Engineer: The target is a polyketide cyclase/dehydrase: MALAKVSKEFPVAPDRVWTVLTDPHRFEQWLTVHTKWKELPPAQLSAGATMTEVLSIMGMANTITFTVVDYDAPNTTKFSGTGMAGAQISFTLTVTPQGDNNSLVTIDAEFISQMMVGAIGGAIERASTRELDASLTKLAGLLA

The starting minibinder is: MSKKEYKEKKEMLEFQKPLLKRLKEEKEKSDKDEKKQLDKEIKDAEEYINKLENIIKEYEKNQ

Co-folded model of the target and the binder:
Amino acid sequence: MALAKVSKEFPVAPDRVWTVLTDPHRFEQWLTVHTKWKELPPAQLSAGATMTEVLSIMGMANTITFTVVDYDAPNTTKFSGTGMAGAQISFTLTVTPQGDNNSLVTIDAEFISQMMVGAIGGAIERASTRELDASLTKLAGLLA
Amino acid sequence: MSKKEYKEKKEMLEFQKPLLKRLKEEKEKSDKDEKKQLDKEIKDAEEYINKLENIIKEYEKNQ
């Protein structure tokens, strides 16, 4: 199992952060692990929606069909899917208000795979944390 | 093992080989303490690759 959790404070109202953070059409502008959509999803997500995304971690592309398993606007949403070799992948996006014009954004990523043998899980955690931190920095620039 | 499991093992091998390459590249840029952690990761990846190659070879031999 590999777990990556990153957070960043944004001087931006929570509703505005939520709108950009959860718009799949905007992922290409900030989410560094996003490569492309196999088919563009609707901009507005809902529980039970599916979408197919090509992600890249450590330079390796992986096509994943995600299901939105939880959608609690404007607070949190979770996507879960299966990648190559039966890997289970989930992302949880959370916006926590820090006052009317400030937000804490948290991204939790979970990877479960037979490939996570010994110290390999640590390598995936390190790479994912690095990518997600960079992504939050880009998101802050987009919202500035 | 099943044909589905065989395909999964081949996909695992396809993932592990580039992973090993990236870890070795990261090691060359690393300080002494980072190199120790990366050596553990590289060893585990190499051992897993060898295990997968043996499993795959046995399946293909018996087809």

Analyst: All structures and outcomes here are computed predictions, judged at the binding interface, rather than measurements.

Engineer: What happens with binder substitutions Arg22→Lys, Glu26→Lys and Gln37→Phe?

Analyst: On the binder's first helix, Arg22 hydrogen-bonds to target Met58's backbone, and Glu26 forms salt bridges with target Arg126 and Arg130. Gln37, on the second, grazes target Ala119. Predicted binding is much weaker, with no reliable pose. A lysine facing two arginines plausibly turns attraction into repulsion.

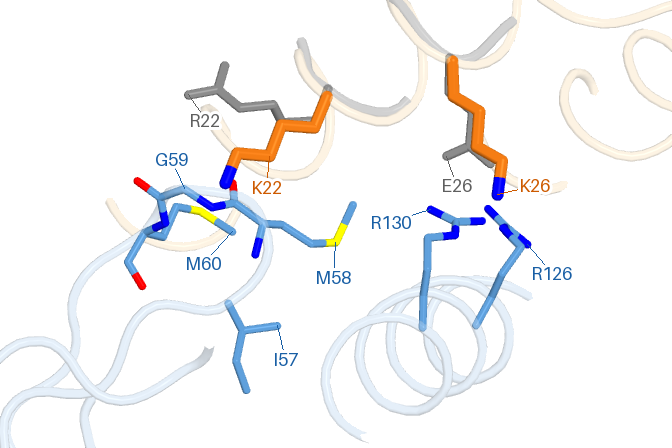
Arg22→Lys and Glu26→Lys are overlaid on the parent pose, old side chains gray and new orange, with target Met58, Arg126 and Arg130 in blue. In every panel, a dashed line is a polar contact in that particular model; the discussion ignores those that don't recur across predictions.

Engineer: And Glu11→Met, Leu38→Arg and Glu41→Gln?

Analyst: Glu11 hydrogen-bonds to target Ala85's backbone. Glu41 rests on the target helix at Ala119 and Ala123 and pairs with its Arg126, which binder Leu38 brushes. Modelled binding is far weaker, and placement is uncertain. Removing an acid and adding a base near that arginine may both hurt.

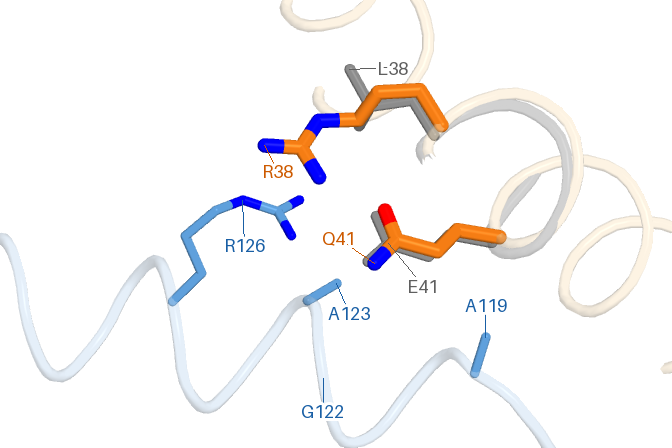
Glu41→Gln and Leu38→Arg are overlaid on the parent pose near target Ala123 and Arg126.

Engineer: What about Glu8→Asp, Lys21→Thr and Asp44→Ala?

Analyst: Glu8 grazes target Ala85, Lys21 has no steady partner, and Asp44 touches target Gly118 and hydrogen-bonds to target Ala119's backbone. Predicted binding is about unchanged, so the parent sequence stays. Ala44 meets target Ile120, perhaps offsetting contacts lost by Ala45 with that residue and by Tyr48 with target Val117.

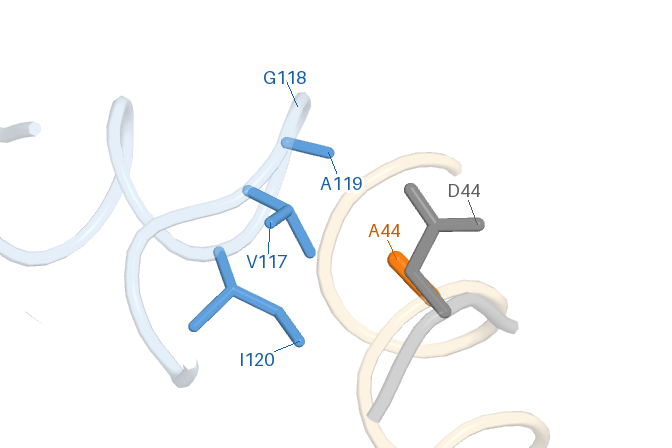
Asp44→Ala appears beside target Gly118, Ala119 and Ile120.

Engineer: How do Glu11→Met, Leu19→Glu and Glu41→Arg fare?

Analyst: The original residues contact target Ala85, Met58 and Arg126, respectively. Expected binding is much weaker, without a dependable pose. Charge against a greasy methionine and arginine facing arginine are both plausible causes.

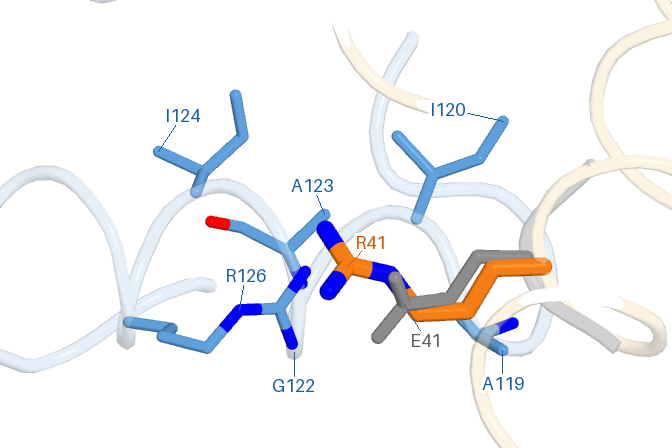
Glu41→Arg is overlaid on the parent pose near target Ala119, Ala123 and Arg126.

Engineer: And Lys40→Tyr, Glu41→Phe and Ala45→Leu?

Analyst: Lys40 skims target Ala119, Glu41 holds its salt bridge, and Ala45 sits against target Ile120. Predicted binding weakens sharply, leaving the contacts unresolved. The charge pair cannot form, and larger side chains may crowd the target helix.

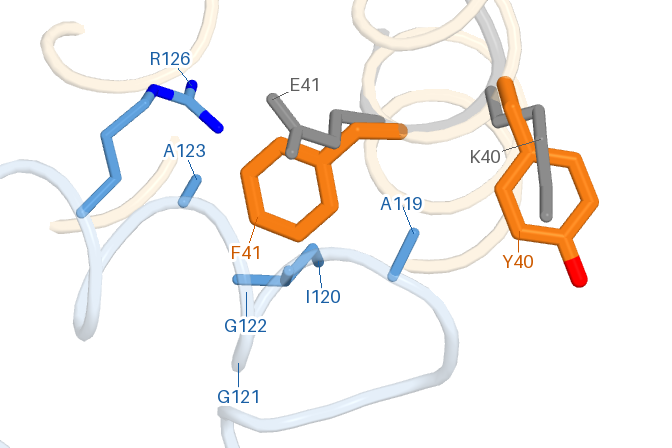
Glu41→Phe and Lys40→Tyr are overlaid on the parent pose near target Ala119, Ile120 and Arg126.

Engineer: What of Glu11→His, Gln37→Glu and Asp44→Glu?

Analyst: Glu11 and Asp44 hydrogen-bond to the target backbone at Ala85 and Ala119, and Gln37 brushes the latter. This variant has far weaker computed binding and no trustworthy pose. Disturbed hydrogen-bond geometry could contribute, although Asp44's bond looks dispensable in the alanine variant.

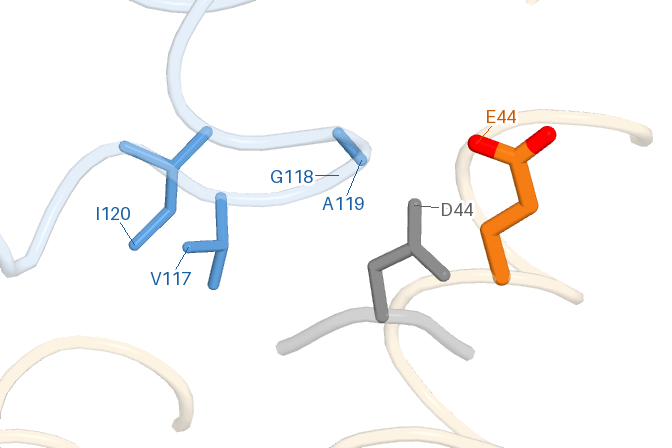
Asp44→Glu is shown with target Gly118 and Ala119.

Engineer: How about Leu23→Asp, Leu38→Glu and Tyr48→Ala?

Analyst: Both leucines graze target Arg126, and Leu23 also skims target Met58 and Ala123. Tyr48 lies against target Met115 and Val117. Predicted binding is much weaker, with placement unclear. Lost hydrophobic surface may outweigh any attraction from the added acids.

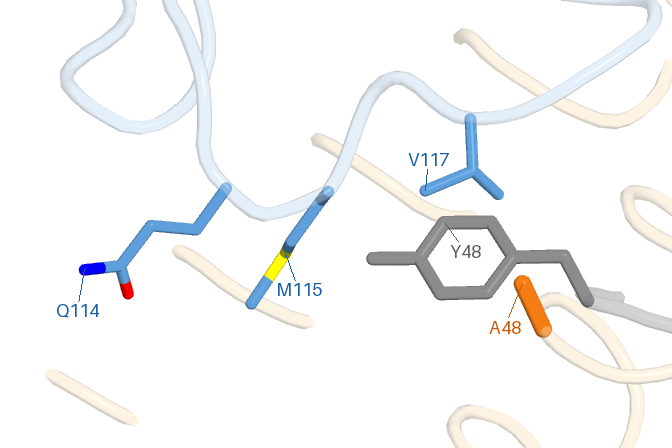
Tyr48→Ala appears with target Gln114, Met115 and Val117.

Engineer: And Lys9→Phe, Glu11→Asp and Phe15→Lys?

Analyst: Lys9 brushes target Gln114, Glu11 bonds to target Ala85, and Phe15 nestles among target Met60, Met84, Met115 and Ile124. Modelled binding becomes far weaker, and no clear pose emerges. Burying lysine in that nonpolar patch is probably costly, and the shorter aspartate may miss the backbone.

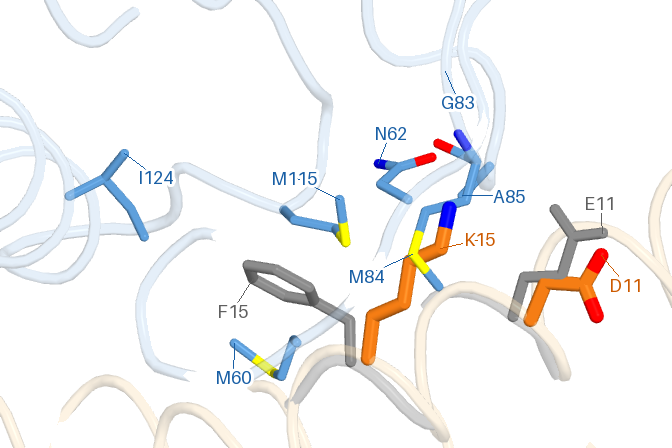
Phe15→Lys and Glu11→Asp are overlaid on the parent pose near target Met60, Met84, Ala85 and Met115.

Engineer: What do Phe15→Tyr, Gln16→Asn and Glu41→Val do?

Analyst: Phe15 occupies that patch, Gln16 hydrogen-bonds to target Met115's backbone, and Glu41 pairs with target Arg126. Predicted binding is weaker, with uncertain contacts. A buried hydroxyl, a shortened amide or the missing charge could each be responsible.

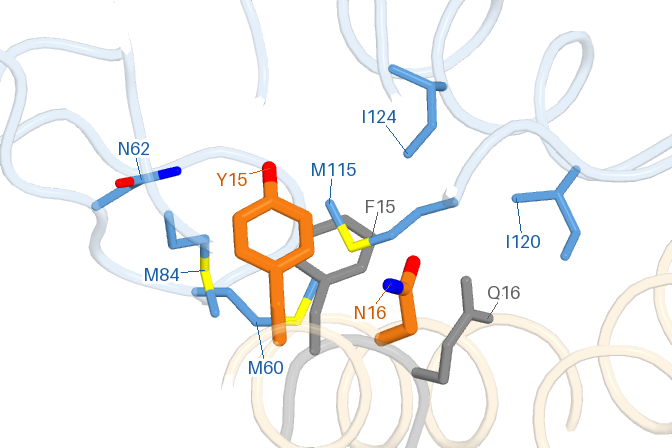
Phe15→Tyr and Gln16→Asn are overlaid on the parent pose near target Met60, Met84 and Met115.

Engineer: What about Glu8→Tyr, Pro18→Glu and Asp44→Ala?

Analyst: Glu8 grazes target Ala85, Pro18 touches target Met60, and Asp44 meets target Gly118 and Ala119. Predicted binding is much stronger, and this becomes the parent sequence. Tyr8 covers target Ala85 and Gly86, while Glu18 keeps the methionine contact. Ala44 and Gln16 reach target Ile120 in place of Ala45, and Tyr48 leaves target Val117. Replacing proline may steady the first helix. Asp44→Ala also occurs in the neutral variant, which points toward the other substitutions without isolating either.

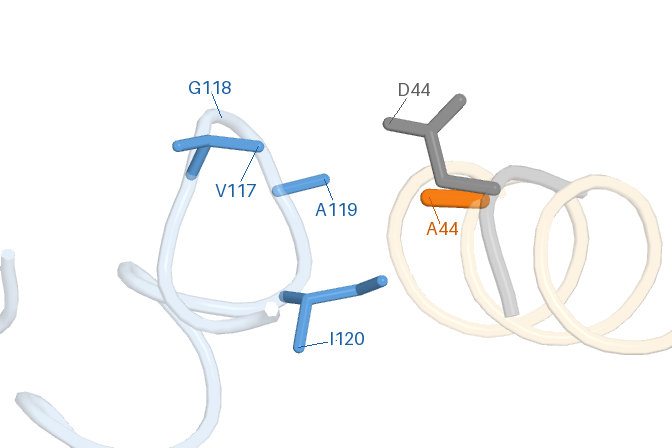
Asp44→Ala is shown beside target Val117 through Ile120.

Engineer: From there, how do Glu28→Ala, Lys40→Arg and Ala45→Thr fare?

Analyst: Glu28 has no steady partner, while Lys40 and Ala45 only skim target Ala119 and Ile120, respectively. Computed binding is much weaker, without a reliable pose. Such light contacts do not explain the loss.

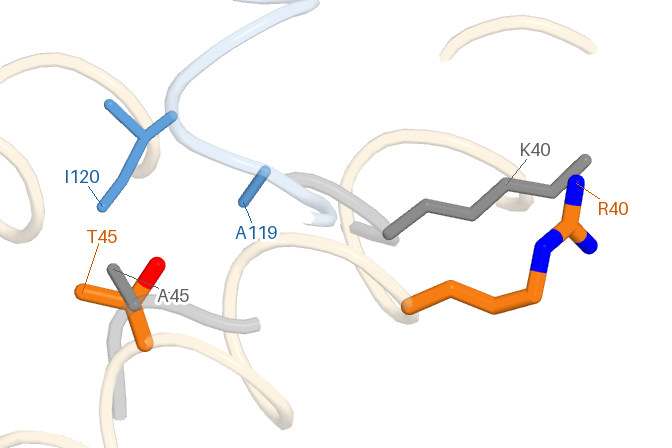
Ala45→Thr and Lys40→Arg appear with target Ala119 and Ile120.

Engineer: And Gln16→Met, Leu38→Gln and Ala45→Met?

Analyst: Gln16 rests on target Ile120, Ala45 brushes it, and Leu38 grazes target Arg126. The prediction is far weaker binding. Yet both methionines contact target Ile120, Met16 also meets target Met115, and Leu19 and Leu23 gain target Ile124 and Ala123, respectively. The added packing leaves this result unexplained.

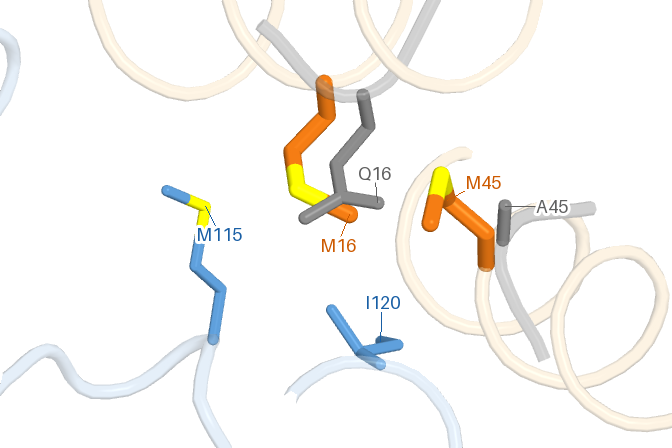
Gln16→Met and Ala45→Met are shown with target Met115 and Ile120.

Engineer: What of Met12→Glu, Arg22→Lys and Asn50→Ala?

Analyst: Met12 touches target Ala85 and Met115. Arg22 lies along target Met58 and Gly59, bonding to the former's backbone, and Asn50 has no steady contact. Predicted binding is stronger, so all three enter the parent sequence. Glu12 retains only target Met115, Lys22 touches target Met58 without the hydrogen bond, and Ala50 stays unengaged. These contacts offer no clear reason for the gain.

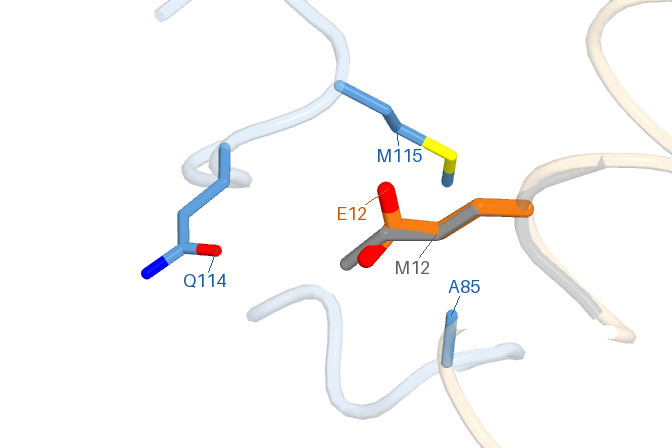
Met12→Glu appears with target Ala85, Gln114 and Met115.

Engineer: How about Tyr8→Met, Lys22→Leu and Tyr48→Phe?

Analyst: Tyr8 covers target Ala85 and Gly86, Lys22 touches target Met58, and Tyr48 meets target Met115 and Ile120. Modelled binding weakens greatly, and placement is unresolved. All three remove polar groups, but no identified hydrogen bond accounts for the loss.

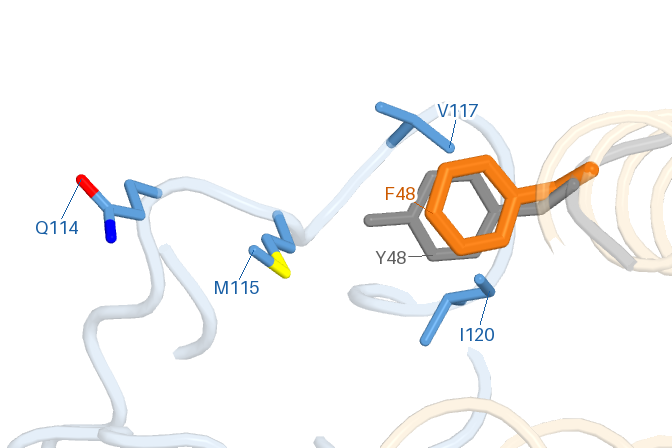
Tyr48→Phe is shown near target Met115 and Ile120.

Engineer: And Tyr8→Phe, Leu19→His and Glu41→Asp?

Analyst: Tyr8 lies over target Ala85 and Gly86, Leu19 against target Met58 and Met60, and Glu41 pairs with target Arg126. Much weaker binding is predicted, with no dependable pose. Histidine may suit the methionines poorly, and aspartate keeps the charge but may lack the reach.

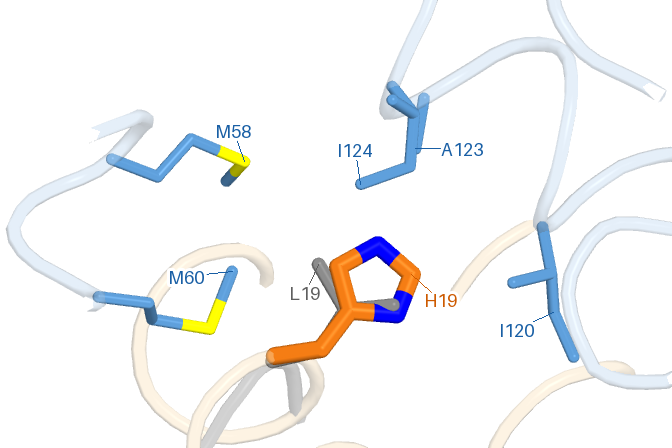
Leu19→His is overlaid on the parent pose near target Met58, Met60 and Ile124.

Engineer: What happens with Tyr8→Asp, Gln16→Met and Leu38→Phe?

Analyst: Tyr8 has those same partners, Gln16 bonds to target Met115's backbone and touches target Ile120, and Leu38 skims target Arg126. Predicted binding holds roughly level, and the parent sequence stays. Asp8 keeps target Ala85, Met16 contacts both of glutamine's partners, and Phe38 remains peripheral. Lys9 gains a hydrogen bond to target Gln114, perhaps offsetting Glu26's lost bridge to target Arg126. Neither Tyr8 nor Gln16 appears indispensable.

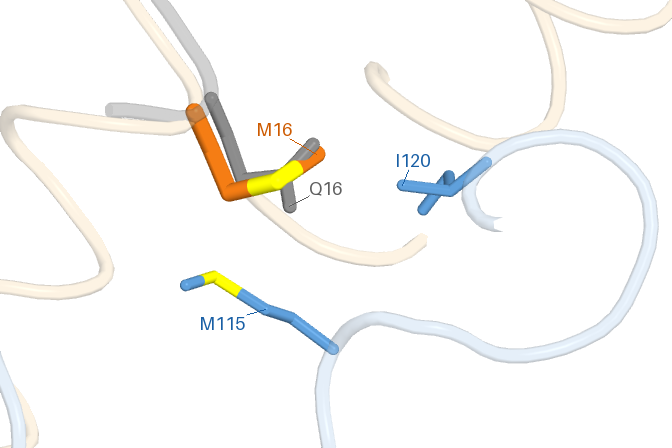
Gln16→Met appears beside target Met115 and Ile120.

Engineer: What about Tyr8→Met, Glu18→Pro and Glu26→Leu?

Analyst: Tyr8 contacts target Ala85 and Gly86, Glu18 touches target Met60, and Glu26 bridges both target arginines. Expected binding is far weaker, with the pose uncertain. Proline may disturb the helix, and leucine cannot form salt bridges.

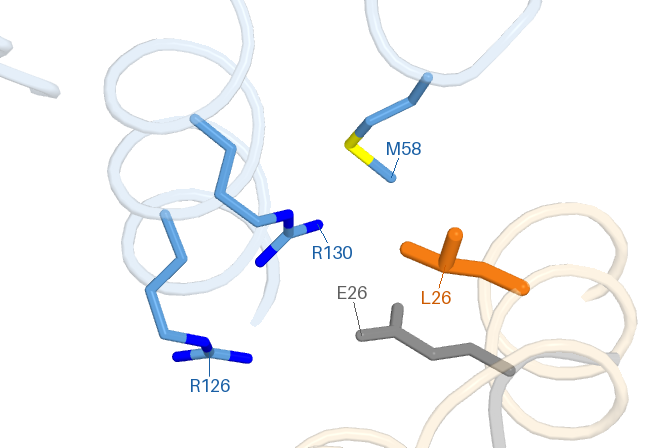
Glu26→Leu is shown with target Met58, Arg126 and Arg130.

Engineer: And Phe15→Met, Glu26→Asn and Tyr48→Asn?

Analyst: Phe15 sits among target Met60, Met84 and Met115, Glu26 pairs with the arginines, and Tyr48 covers target Met115 and Ile120. Predicted binding is weaker. Met15 misses target Met84, while Asn26 and Asn48 merely brush target Met58 and Ile120, respectively. Neighbouring contacts rearrange, and Gln16 loses its hydrogen bond. The missing aromatic packing and salt bridges probably contribute.

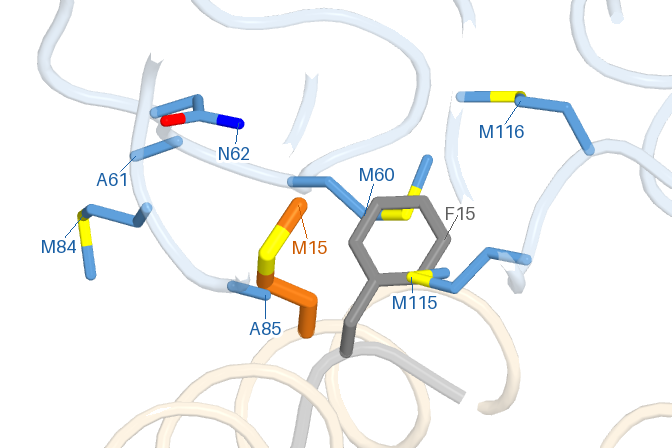
Phe15→Met appears among target Met60, Met84 and Met115.

Engineer: Which design comes out best overall?

Analyst: The one carrying Glu8→Tyr, Met12→Glu, Pro18→Glu, Arg22→Lys, Asp44→Ala and Asn50→Ala. Its modelled interface is confident, and its predicted binding is much stronger than the starting design's.

Its sequence is: MSKKEYKYKKEELEFQKELLKKLKEEKEKSDKDEKKQLDKEIKAAEEYIAKLENIIKEYEKNQ

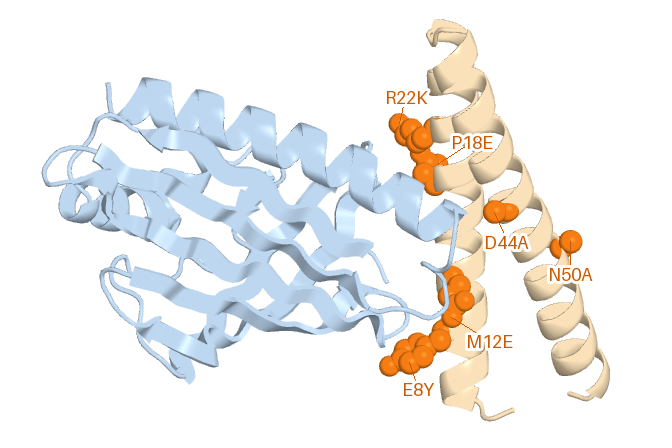
The final complex shows the target in pale blue and the binder in pale orange, with side chains changed from the start as orange spheres.

Engineer: What does this target want from a binder?

Analyst: The predictions favor a hydrophobic centre, with binder Phe15, Leu19, Leu23 and Tyr48 covering target Met58, Met60, Met84, Met115 and Ile120. Beside it, they favor glutamates at binder positions 26 and 41 facing the target's arginines, and Glu11 reaching target Ala85's backbone. The preferred design also has helix-friendly Glu18 and small alanines at 44 and 45, while positions 8, 16 and 38 allow some variety.

They disfavor polar or charged replacements in the hydrophobic centre, removing, reversing or shortening the acids at 11, 26 and 41, enlarging Ala45, and probably proline at 18. Because every variant combines substitutions, each single-position preference remains an inference.